Reshaping an antibody Fv against a Deinococcus RusA family protein

The target was a RusA family crossover junction endodeoxyribonuclease from Deinococcus, or possibly one domain of it. Every structure and outcome here was computed, and nothing was measured.

Target sequence: MQTNDVIFEMVLPRRPVSYNARGRPGYRRWKDYIINHAKILWRESILEGSDYYFQIIYICHENPVDVDNIIKGVQDALVGVLYADDVNISDISAHRRFTSEKIIIEELPDKLRNELDNRQQMADTVYFRLCKSRGIGSFT

Starting design: VH: EVQLVESGGGLVQPKGSLKLSCAASGFTFSDELMNWVRQAPGKGLEWVARINSKLYKYVTYYADSVKDRFTISRDDSQSMLYLQMNNLKTEDTAMYYCVRTPRGYWGQGTSVTVSS VL: DIQMTQSPASLSASVGETVTITCRASGNINELLAWFQQKQGKSPQLLVYNDEDFKDGVPSRFSGSGSGTQYSLKINSLQPEDFGSYYCQHQSPTSITFGGGTKLEIK

Backbone model:
């Protein structure tokens, strides 16, 4: 189980759209989905601090979007909702697992587990969270 | 599997009070945003109240029709959602549903009848 | 607050027919719209949320569409189990709004 210093987290029970698709209607709908659902959850003022850790977990059935191409769209959607500028994110981790892998559900964040446990079959799902960054030694 | 089981409904006179309960299982309750939705006999669905999860400081919202009379609350340690209903009116007569959002998992409902 | 106008209020159709139910929002809801089915004496069940695929077990004959303020649920080739009431739903940061409902009856 990860630390409980989570500031914001969200599960998106759908396939992500690659940053390489920006300018297409599907990419705009993906960002709008994130923005609108984040506004339902986050009712506080924009975070004023810096040094945030962004983590994304991508559960993929097949034909994955490259992991590095799903980060920017999600981070950008949260500008003006959570923070004024994504430059304040100093740590990033991104993880992709296939639905065909053995995934130990109890090791996943509870919010992601809640979504996966309620499905008849494991399907494309994106989870992300924002935390306060830790010292660089925690990553080495 | 997700299960939401409402209880505490019944017959009550106008200006009376009732407290509804919803027992949740099959998921980590403390991580989820919860709602009450009601349906008067033969009528459509009407949202009543919402309470955010612990991460978002349990912020609450109410429909105008129940504001200042109803109080939504939760006990995450027991996975329970509550609706305290005070100063009940005949128009509060409905089936009351416990609902986990955003994807709309619904309980079976508990019936409230407000009649003089 | 956003108001949802659902039409028709009732609809009679035969097995095998195709029907369309519409929901109009008083303002742009950015595709944050869900459709629910409620069978007699039962609680509502989710059919579709926004533009994603339908919930597990929902037949492919159900489809949702729309954008901005206009949204539709289409049911192709009606089956006996499709009769009941249908509701659209919008969630905002501070509230949830339902359409008035559509009762779909066998002709």
């Amino acid at each position: 189980m990860q630390t409980n210093d989570v500031i914001f987290e969200m599960v998106l029970p759908r396939r992500p759209v690659s940053y390489n698709a920006r300018g297409r209607p599907g990419y705009r709908r993906w960002k709008d989905y994130i923005i609108n659902h984040a506004k339902i959850l986050w009712r506080e003022s924009i975070l004023e601090g810096s040094d945030y850790y962004f983590q994304i977990i991508y559960i993929c059935h097949e034909n994955p979007v490259d992991v590095d191409n799903i980060i920017k769209g999600v981070q950008d959607a949260l500008v003006g909702v959570l923070y004024a500028d994504d430059v304040n994110i100093s740590d990033i981790s991104a993880h992709r697992r296939f639905t065909s892998e053995k995934i130990i559900i109890e090791e996943l964040p509870d919010k992601l587990r809640n979504e996966l446990d309620n499905r008849q079959q494991m399907a494309d799902t994106v989870y992300f969270r924002l935390c306060k960054s830790r010292g660089i030694g925690s990553f080495t | 599997e997700v299960q939401l089981v409402e209880s505490g409904g019944g017959l009550v006179q106008p200006k009376g009070s009732l407290k509804l309960s919803c027992a949740a299982s099959g998921f980590t309750f403390s991580d989820e945003l919860m709602n009450w939705v009601r349906q008067a006999p033969g009528k459509g669905l009407e949202w009543v109240a919402r309470i955010n999860s612990k991460l978002y400081k349990y912020v609450t919202y109410y429909a105008d029709s129940v504001k200042d009379r109803f109080t939504i609350s939760r006990d995450d340690s027991q996975s329970m959602l509550y609706l305290q209903m005070n100063n009940l009116k005949t128009e509060d007569t409905a089936m009351y549903y416990c609902v986990r959002t955003p994807r709309g998992y619904w309980g079976q409902g508990t019936s409230v009848t407000v009649s003089s | 607050d956003i108001q949802m106008t659902q039409s028709p209020a009732s609809l009679s159709a035969s097995v095998g027919e195709t029907v369309t139910i519409t929901c109009r929002a008083s303002g742009n809801i950015n595709e944050l719209l869900a459709w629910f089915q409620q069978k007699q004496g039962k609680s509502p069940q989710l059919l579709v949320y926004n533009d994603e695929d339908f919930k597990d077990g929902v037949p492919s004959r159900f489809s949702g569409s729309g954008s901005g303020t206009q949204y539709s649920l289409k049911i192709n080739s009606l089956q006996p189990e499709d009769f009941g009431s249908y509701y659209c739903q919008h969630q905002s940061p501070t509230s949830i709004t339902f359409g008035g409902g559509t009762k779909l009856e066998i002709k």

The binder was an antibody Fv with a heavy chain (HC) and a light chain (LC), each numbered sequentially. In the starting model, CDR-H1 lay against a target helix bearing Asp110, Lys111 and Asn114. CDR-H2 reached from the target strand at Ile7 to Glu9 across to Leu41, Trp42 and Glu44, while the LC loops lined the helical stretch from target Arg29 to Ile40. Each mutant was built on the running best, initially this design, and compared with it.

With HC glutamate 32 to tyrosine, in CDR-H1, the binder likely ranked far below the running best. Glu32 had formed a salt bridge with target Lys111 and a hydrogen bond with target Asn114, whereas the mutant could not be placed reliably on the target. Tyrosine is bulkier and uncharged, so it probably could not replace the carboxylate. The swap was dropped.

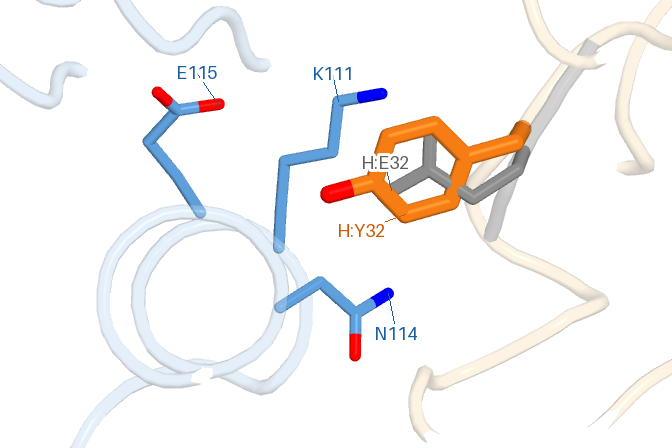
HC glutamate 32 to tyrosine, overlaid on the earlier pose, with the old side chain gray, the new one orange and target Lys111, Asn114 and Glu115 blue. These views use one predicted model apiece and draw its polar contacts as dashes; the text counts only contacts that most of the models share.

For predicted binding, HC aspartate 31 to asparagine together with LC glutamate 31 to glycine was beneficial. In CDR-H1, Asp31 had sat close to two other acids, target Glu9 and Asp110. Asn31 removed that like-charge pairing and kept the backbone hydrogen bond to target Lys111. In CDR-L1, Glu31 had rested against target Arg29, and glycine made no lasting contact. Elsewhere, LC Glu52 met target Arg14 and LC Leu32 left target His37. Relief of repulsion is a plausible explanation, but neither swap was tried alone. Both entered the running best.

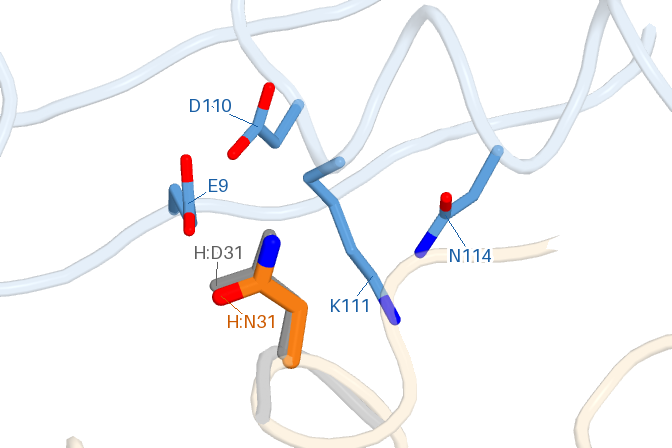
HC aspartate 31 to asparagine, with target Glu9, Asp110, Lys111 and Asn114.

Predicted binding after HC glutamate 32 to tyrosine, now on this updated design, was tentatively much reduced. Glu32 had been nestled against target Lys111 and Asn114, with its salt bridge and hydrogen bond intact, and tyrosine again yielded no dependable pose. Neutralizing the neighboring position had apparently not made this acid expendable, and it stayed.

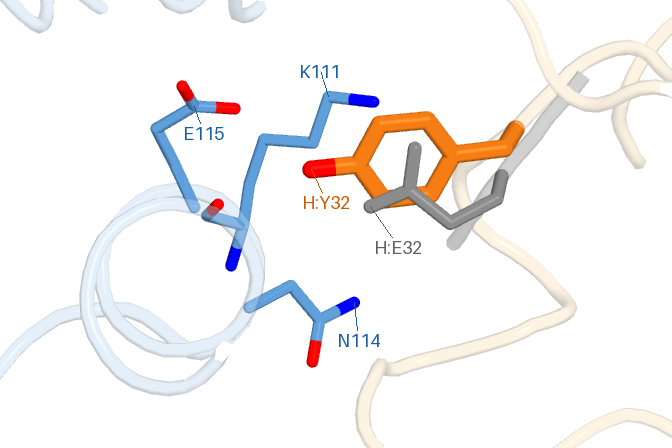
HC glutamate 32 to tyrosine, superimposed on the earlier pose beside target Lys111, Asn114 and Glu115.

In the computational screen, HC asparagine 52 to arginine was predicted to weaken binding sharply. This CDR-H2 asparagine had only grazed target Ile40 and Leu41, yet with arginine the complex had no trustworthy arrangement. A long, positive side chain may have been hard to fit beside those hydrophobic residues, with target Lys39 and Arg43 also nearby. Asparagine was retained.

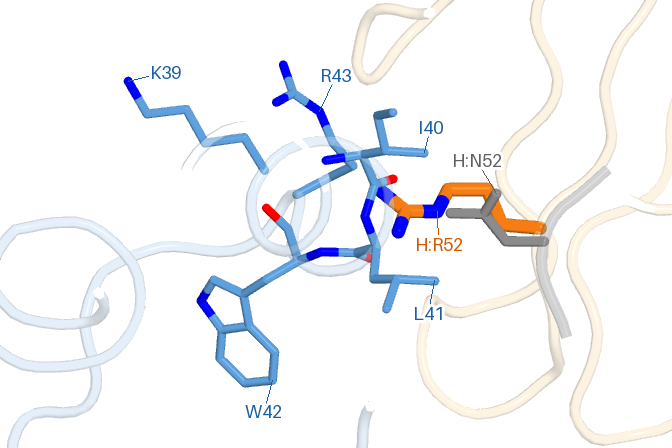
HC asparagine 52 to arginine, overlaid on the earlier pose near target Lys39 to Arg43.

For LC glutamine 91 to tryptophan, in CDR-L3, the computed verdict was detrimental. Both side chains lay against target Ile40, so the larger ring found no new partner. Contacts appeared elsewhere, including HC Leu33 with target Leu41, but HC Phe27, Tyr56 and Tyr61 lost their hold on target Asn114, Trp42 and Arg43, respectively. The added bulk may have nudged the whole Fv out of position. The swap was set aside.

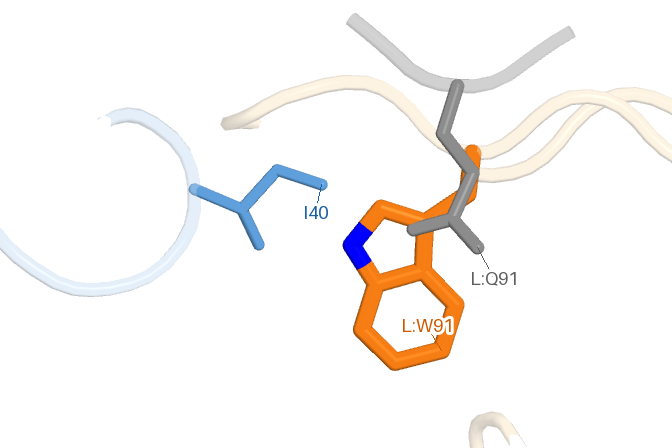
LC glutamine 91 to tryptophan, with target Ile40.

As long as LC proline 93 to leucine was included, the binder was expected to fall far short of the running best. Pro93, in CDR-L3, had leaned on target Lys39, and no convincing complex emerged with leucine. Proline restricts the backbone, so it may have held the loop in a suitable shape while offering a compact surface for packing. It remained in place.

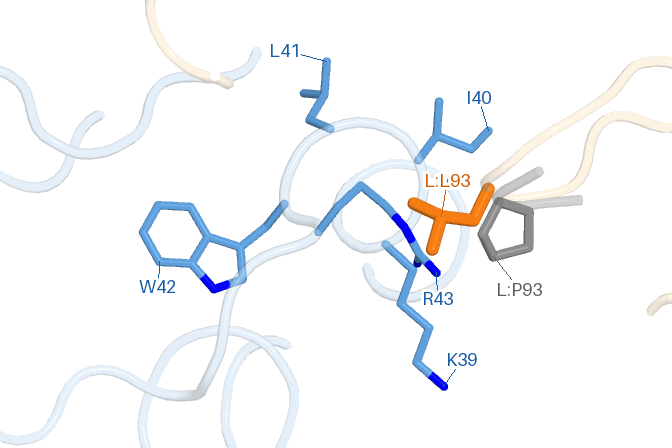
LC proline 93 to leucine, superimposed on the earlier pose near target Lys39 to Arg43.

With HC tyrosine 105 to threonine and LC aspartate 56 to serine, the binder likely ranked alongside the running best. Tyr105, in CDR-H3, had covered target Asn118, while the shorter threonine had no consistent partner. Asp56, in CDR-L2, had only skimmed target Gln121 and Ala123 in the current model, and serine hydrogen bonded to target Gln120 and the backbone of target Arg119. A loss and a gain may have canceled, or both may have mattered little. Neither swap was kept.

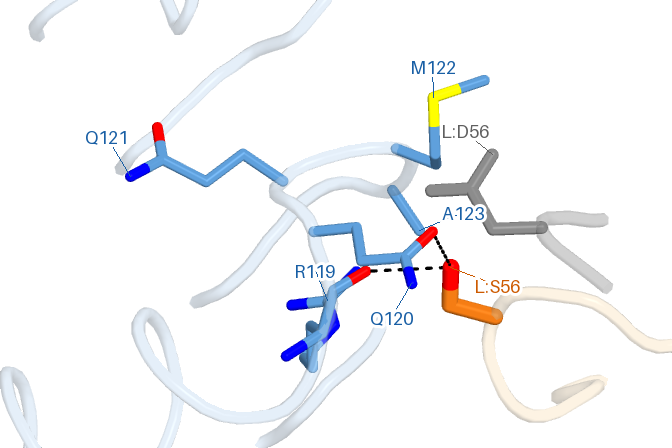
LC aspartate 56 to serine, with the target stretch from Arg119 to Ala123.

For modeled binding, HC arginine 103 to phenylalanine was harmful. This CDR-H3 arginine had touched target Pro13 and formed a salt bridge with target Glu115, though it also lay near the like charge of target Arg119. Phenylalanine made no sustained contact. LC Glu52 gained a salt bridge with target Arg29, but HC Tyr56 and Tyr61 lost target Trp42 and Arg43. The arginine's reach and charge seemed worth more than the repulsion cost, and it was retained.

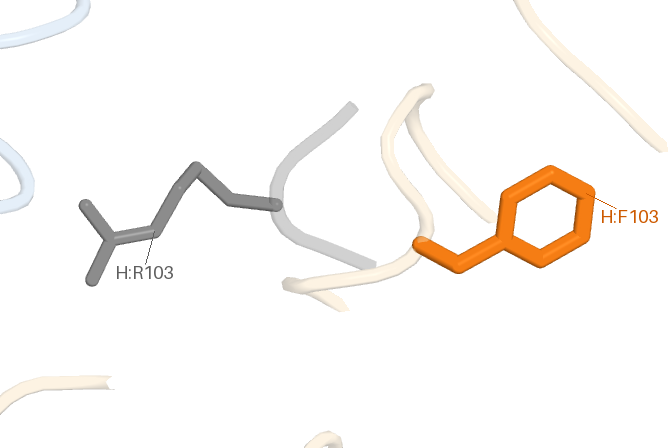
HC arginine 103 to phenylalanine, with the old binder laid onto the new pose and no target residue near enough to draw.

Computed binding after HC asparagine 52 to threonine was tentatively reduced. The light touch on target Ile40 and Leu41 disappeared, and despite some gains elsewhere, HC Phe27 and Glu32 lost packing against target Asn114 and Lys111. Since both a long replacement and a short, branched one had fared worse, asparagine's particular shape and amide group probably suited this spot. Threonine was not adopted.

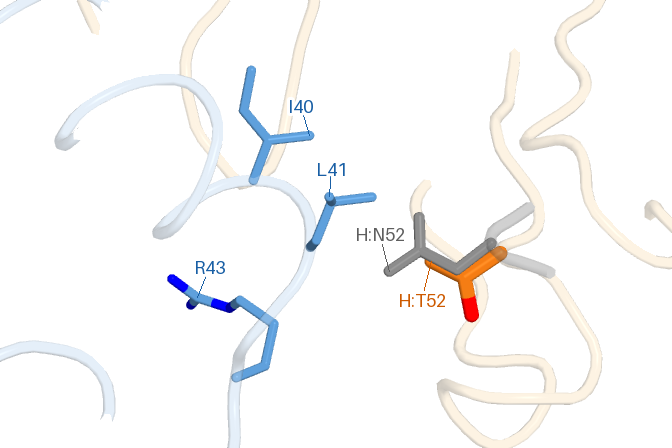
HC asparagine 52 to threonine, with target Ile40, Leu41 and Arg43.

In the screen, LC aspartate 56 to threonine was predicted to leave binding essentially unchanged. Threonine settled against target Gln121, which aspartate had merely brushed. Together with the serine mutant, this suggested that the position, facing a target loop, tolerated various small polar side chains. The running best kept aspartate.

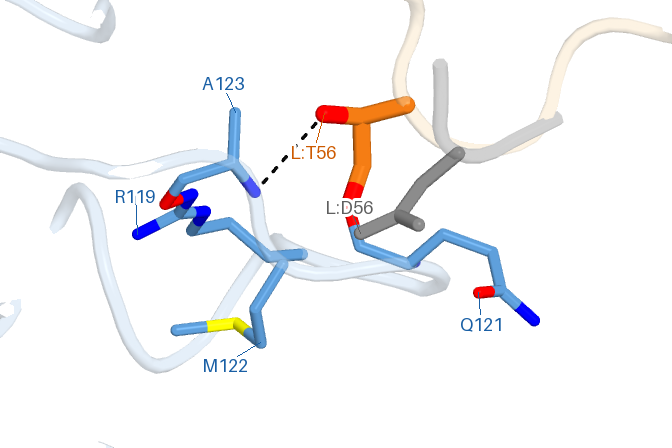
LC aspartate 56 to threonine, with target Arg119, Gln121, Met122 and Ala123.

For HC threonine 101 to tyrosine, in CDR-H3, the computed verdict was beneficial. Threonine had made no stable contact. Tyrosine lay against target His37, Ile40 and Leu41 and hydrogen bonded to His37, while HC Asn52 gained a hydrogen bond to the backbone of target Leu41. LC Glu52 lost its salt bridge with target Arg14, and LC Gln91 left target Ile40. Those losses were apparently outweighed by a ring that could cover a hydrophobic helix face, with a hydroxyl suited to the neighboring histidine. This mutant became the running best.

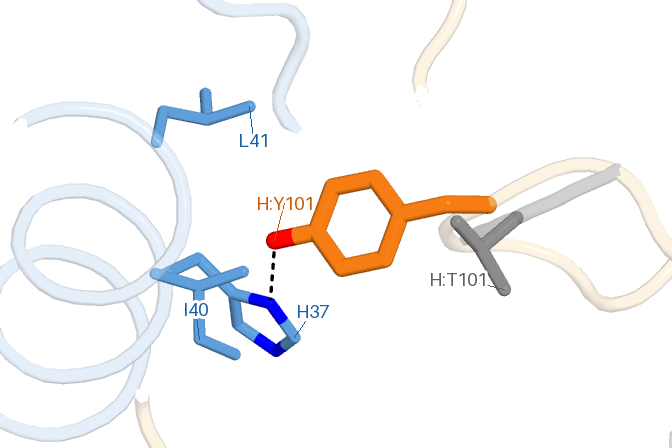
HC threonine 101 to tyrosine, with target His37, Ile40 and Leu41.

As long as HC glutamate 32 to tyrosine was included, even this design was expected to perform far worse. Glu32 had still been paired with target Lys111 and Asn114, and the mutant once more lacked a credible pose. The same result in three backgrounds pointed to a local need for the acid, or an intolerance of the ring. Glutamate stayed.

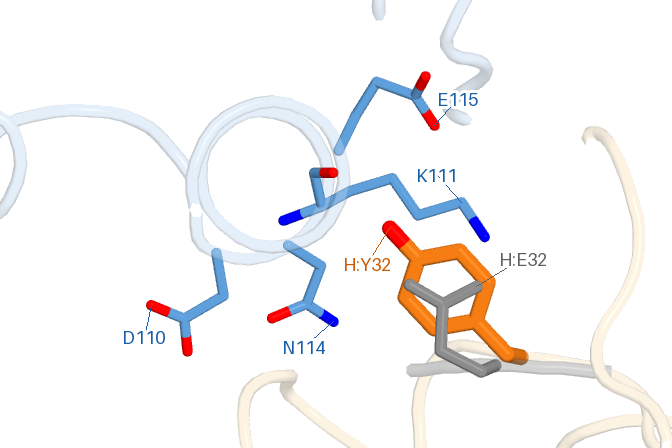
HC glutamate 32 to tyrosine, overlaid on the earlier pose beside target Asp110, Lys111, Asn114 and Glu115.

With HC arginine 100 to lysine, in CDR-H3, the binder likely ranked above the running best. Arginine had hydrogen bonded to the backbone of target Asn114, whereas lysine made no persistent contact. Nearby, the backbone of HC Gly26 gained a hydrogen bond to target Asn118. HC Thr28 traded its bond to target Arg113 and its backbone bond to target Asn114 for a side-chain bond to Asn114, and HC Glu32 lost packing on target Lys111. The slimmer lysine may have let CDR-H1 resettle, but these contacts do not clearly explain the gain. The swap was carried forward.

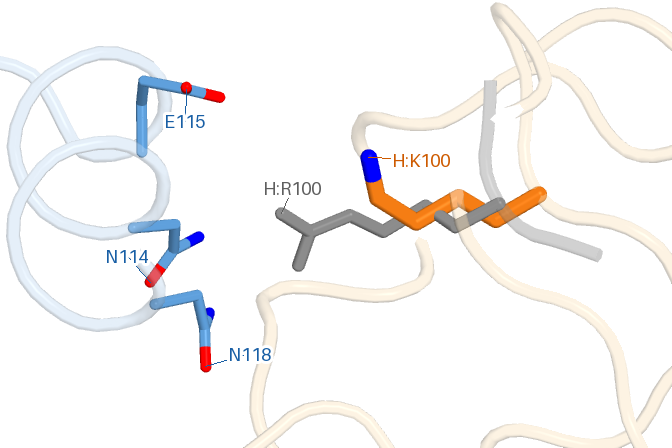
HC arginine 100 to lysine, with target Asn114, Glu115 and Asn118.

For predicted binding, HC tyrosine 56 to phenylalanine was severely harmful. In CDR-H2, Tyr56 had packed against target Phe8, Leu41 and Trp42 and hydrogen bonded to the backbone of target Glu9. The mutant had no well-defined placement. Because phenylalanine lacks only the hydroxyl, that hydrogen bond probably anchored the ring in its hydrophobic niche. Tyrosine was kept.

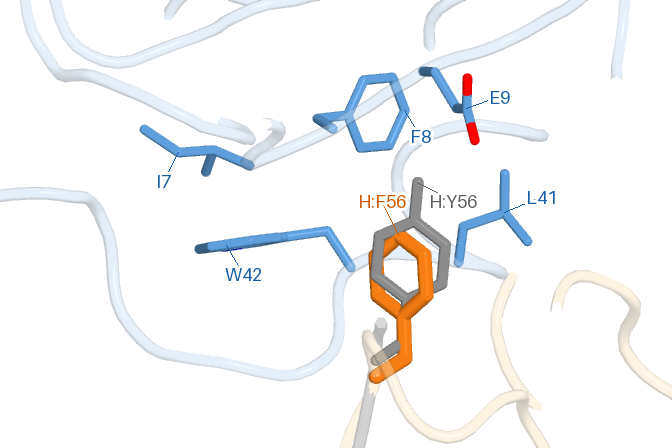
HC tyrosine 56 to phenylalanine, superimposed on the earlier pose with target Ile7, Phe8, Glu9, Leu41 and Trp42.

Modeled binding after HC leucine 55 to lysine was tentatively much reduced. Leu55, also in CDR-H2, had rested on target Val6 and Ile7, and with lysine the Fv could not be positioned with confidence. Bringing a charge against these nonpolar residues was probably costly, so leucine remained.

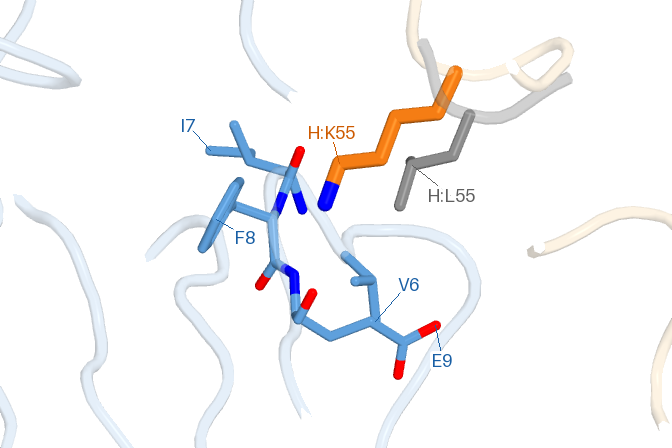
HC leucine 55 to lysine, overlaid on the earlier pose beside target Val6 to Glu9.

In the screen, LC leucine 32 to methionine was predicted to leave binding about the same. This CDR-L1 leucine had touched target Tyr33 and Asn36, while methionine touched target Asn36 and His37. Two similarly sized hydrophobic side chains seemed to cover the helix about equally well, and the swap was not taken up.

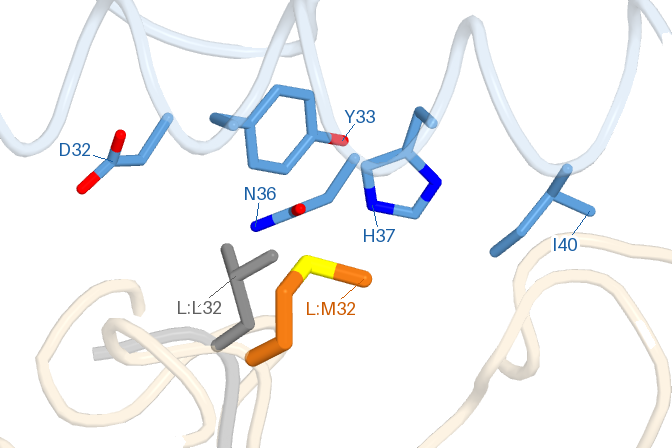
LC leucine 32 to methionine, with target Asp32, Tyr33, Asn36, His37 and Ile40.

The overall best design carried HC aspartate 31 to asparagine, HC arginine 100 to lysine, HC threonine 101 to tyrosine and LC glutamate 31 to glycine. It was predicted to bind far better than the start, with a confidently modeled interface.

Final design: VH: EVQLVESGGGLVQPKGSLKLSCAASGFTFSNELMNWVRQAPGKGLEWVARINSKLYKYVTYYADSVKDRFTISRDDSQSMLYLQMNNLKTEDTAMYYCVKYPRGYWGQGTSVTVSS VL: DIQMTQSPASLSASVGETVTITCRASGNINGLLAWFQQKQGKSPQLLVYNDEDFKDGVPSRFSGSGSGTQYSLKINSLQPEDFGSYYCQHQSPTSITFGGGTKLEIK

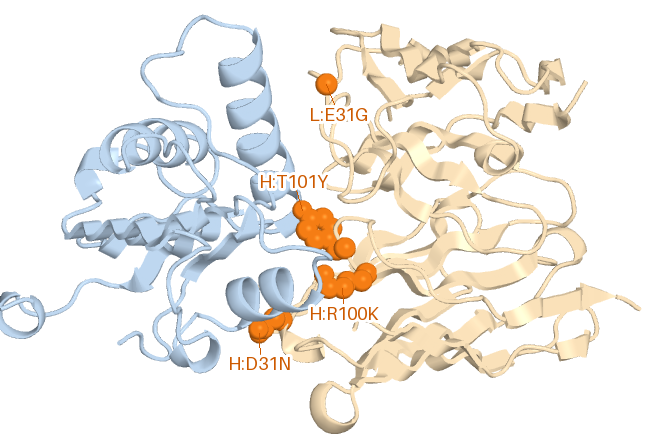
The whole final complex, with the target pale blue, the binder pale orange and the side chains that differ from the start as orange spheres.

Against this target, the predictions favored covering the hydrophobic patch around Leu41 with rings that could also hydrogen bond: HC Tyr56 toward the target Glu9 backbone and HC Tyr101 toward target His37. They also favored nonpolar HC Leu55 on target Val6 and Ile7, the amide of HC Asn52 beside target Leu41, acidic HC Glu32 opposite target Lys111, and compact LC Pro93 against target Lys39. Arginine was preferred to phenylalanine at HC 103, and lysine to arginine at HC 100. A neutral residue at HC 31 looked sensible near target Glu9 and Asp110, although it was tested only alongside LC Gly31.

LC 56 accepted small polar residues, and LC 32 took either leucine or methionine. The predictions argued against added bulk at HC 32, HC 52 or LC 91, a positive charge at HC 55, and removing either the hydroxyl of HC Tyr56 or the proline at LC 93.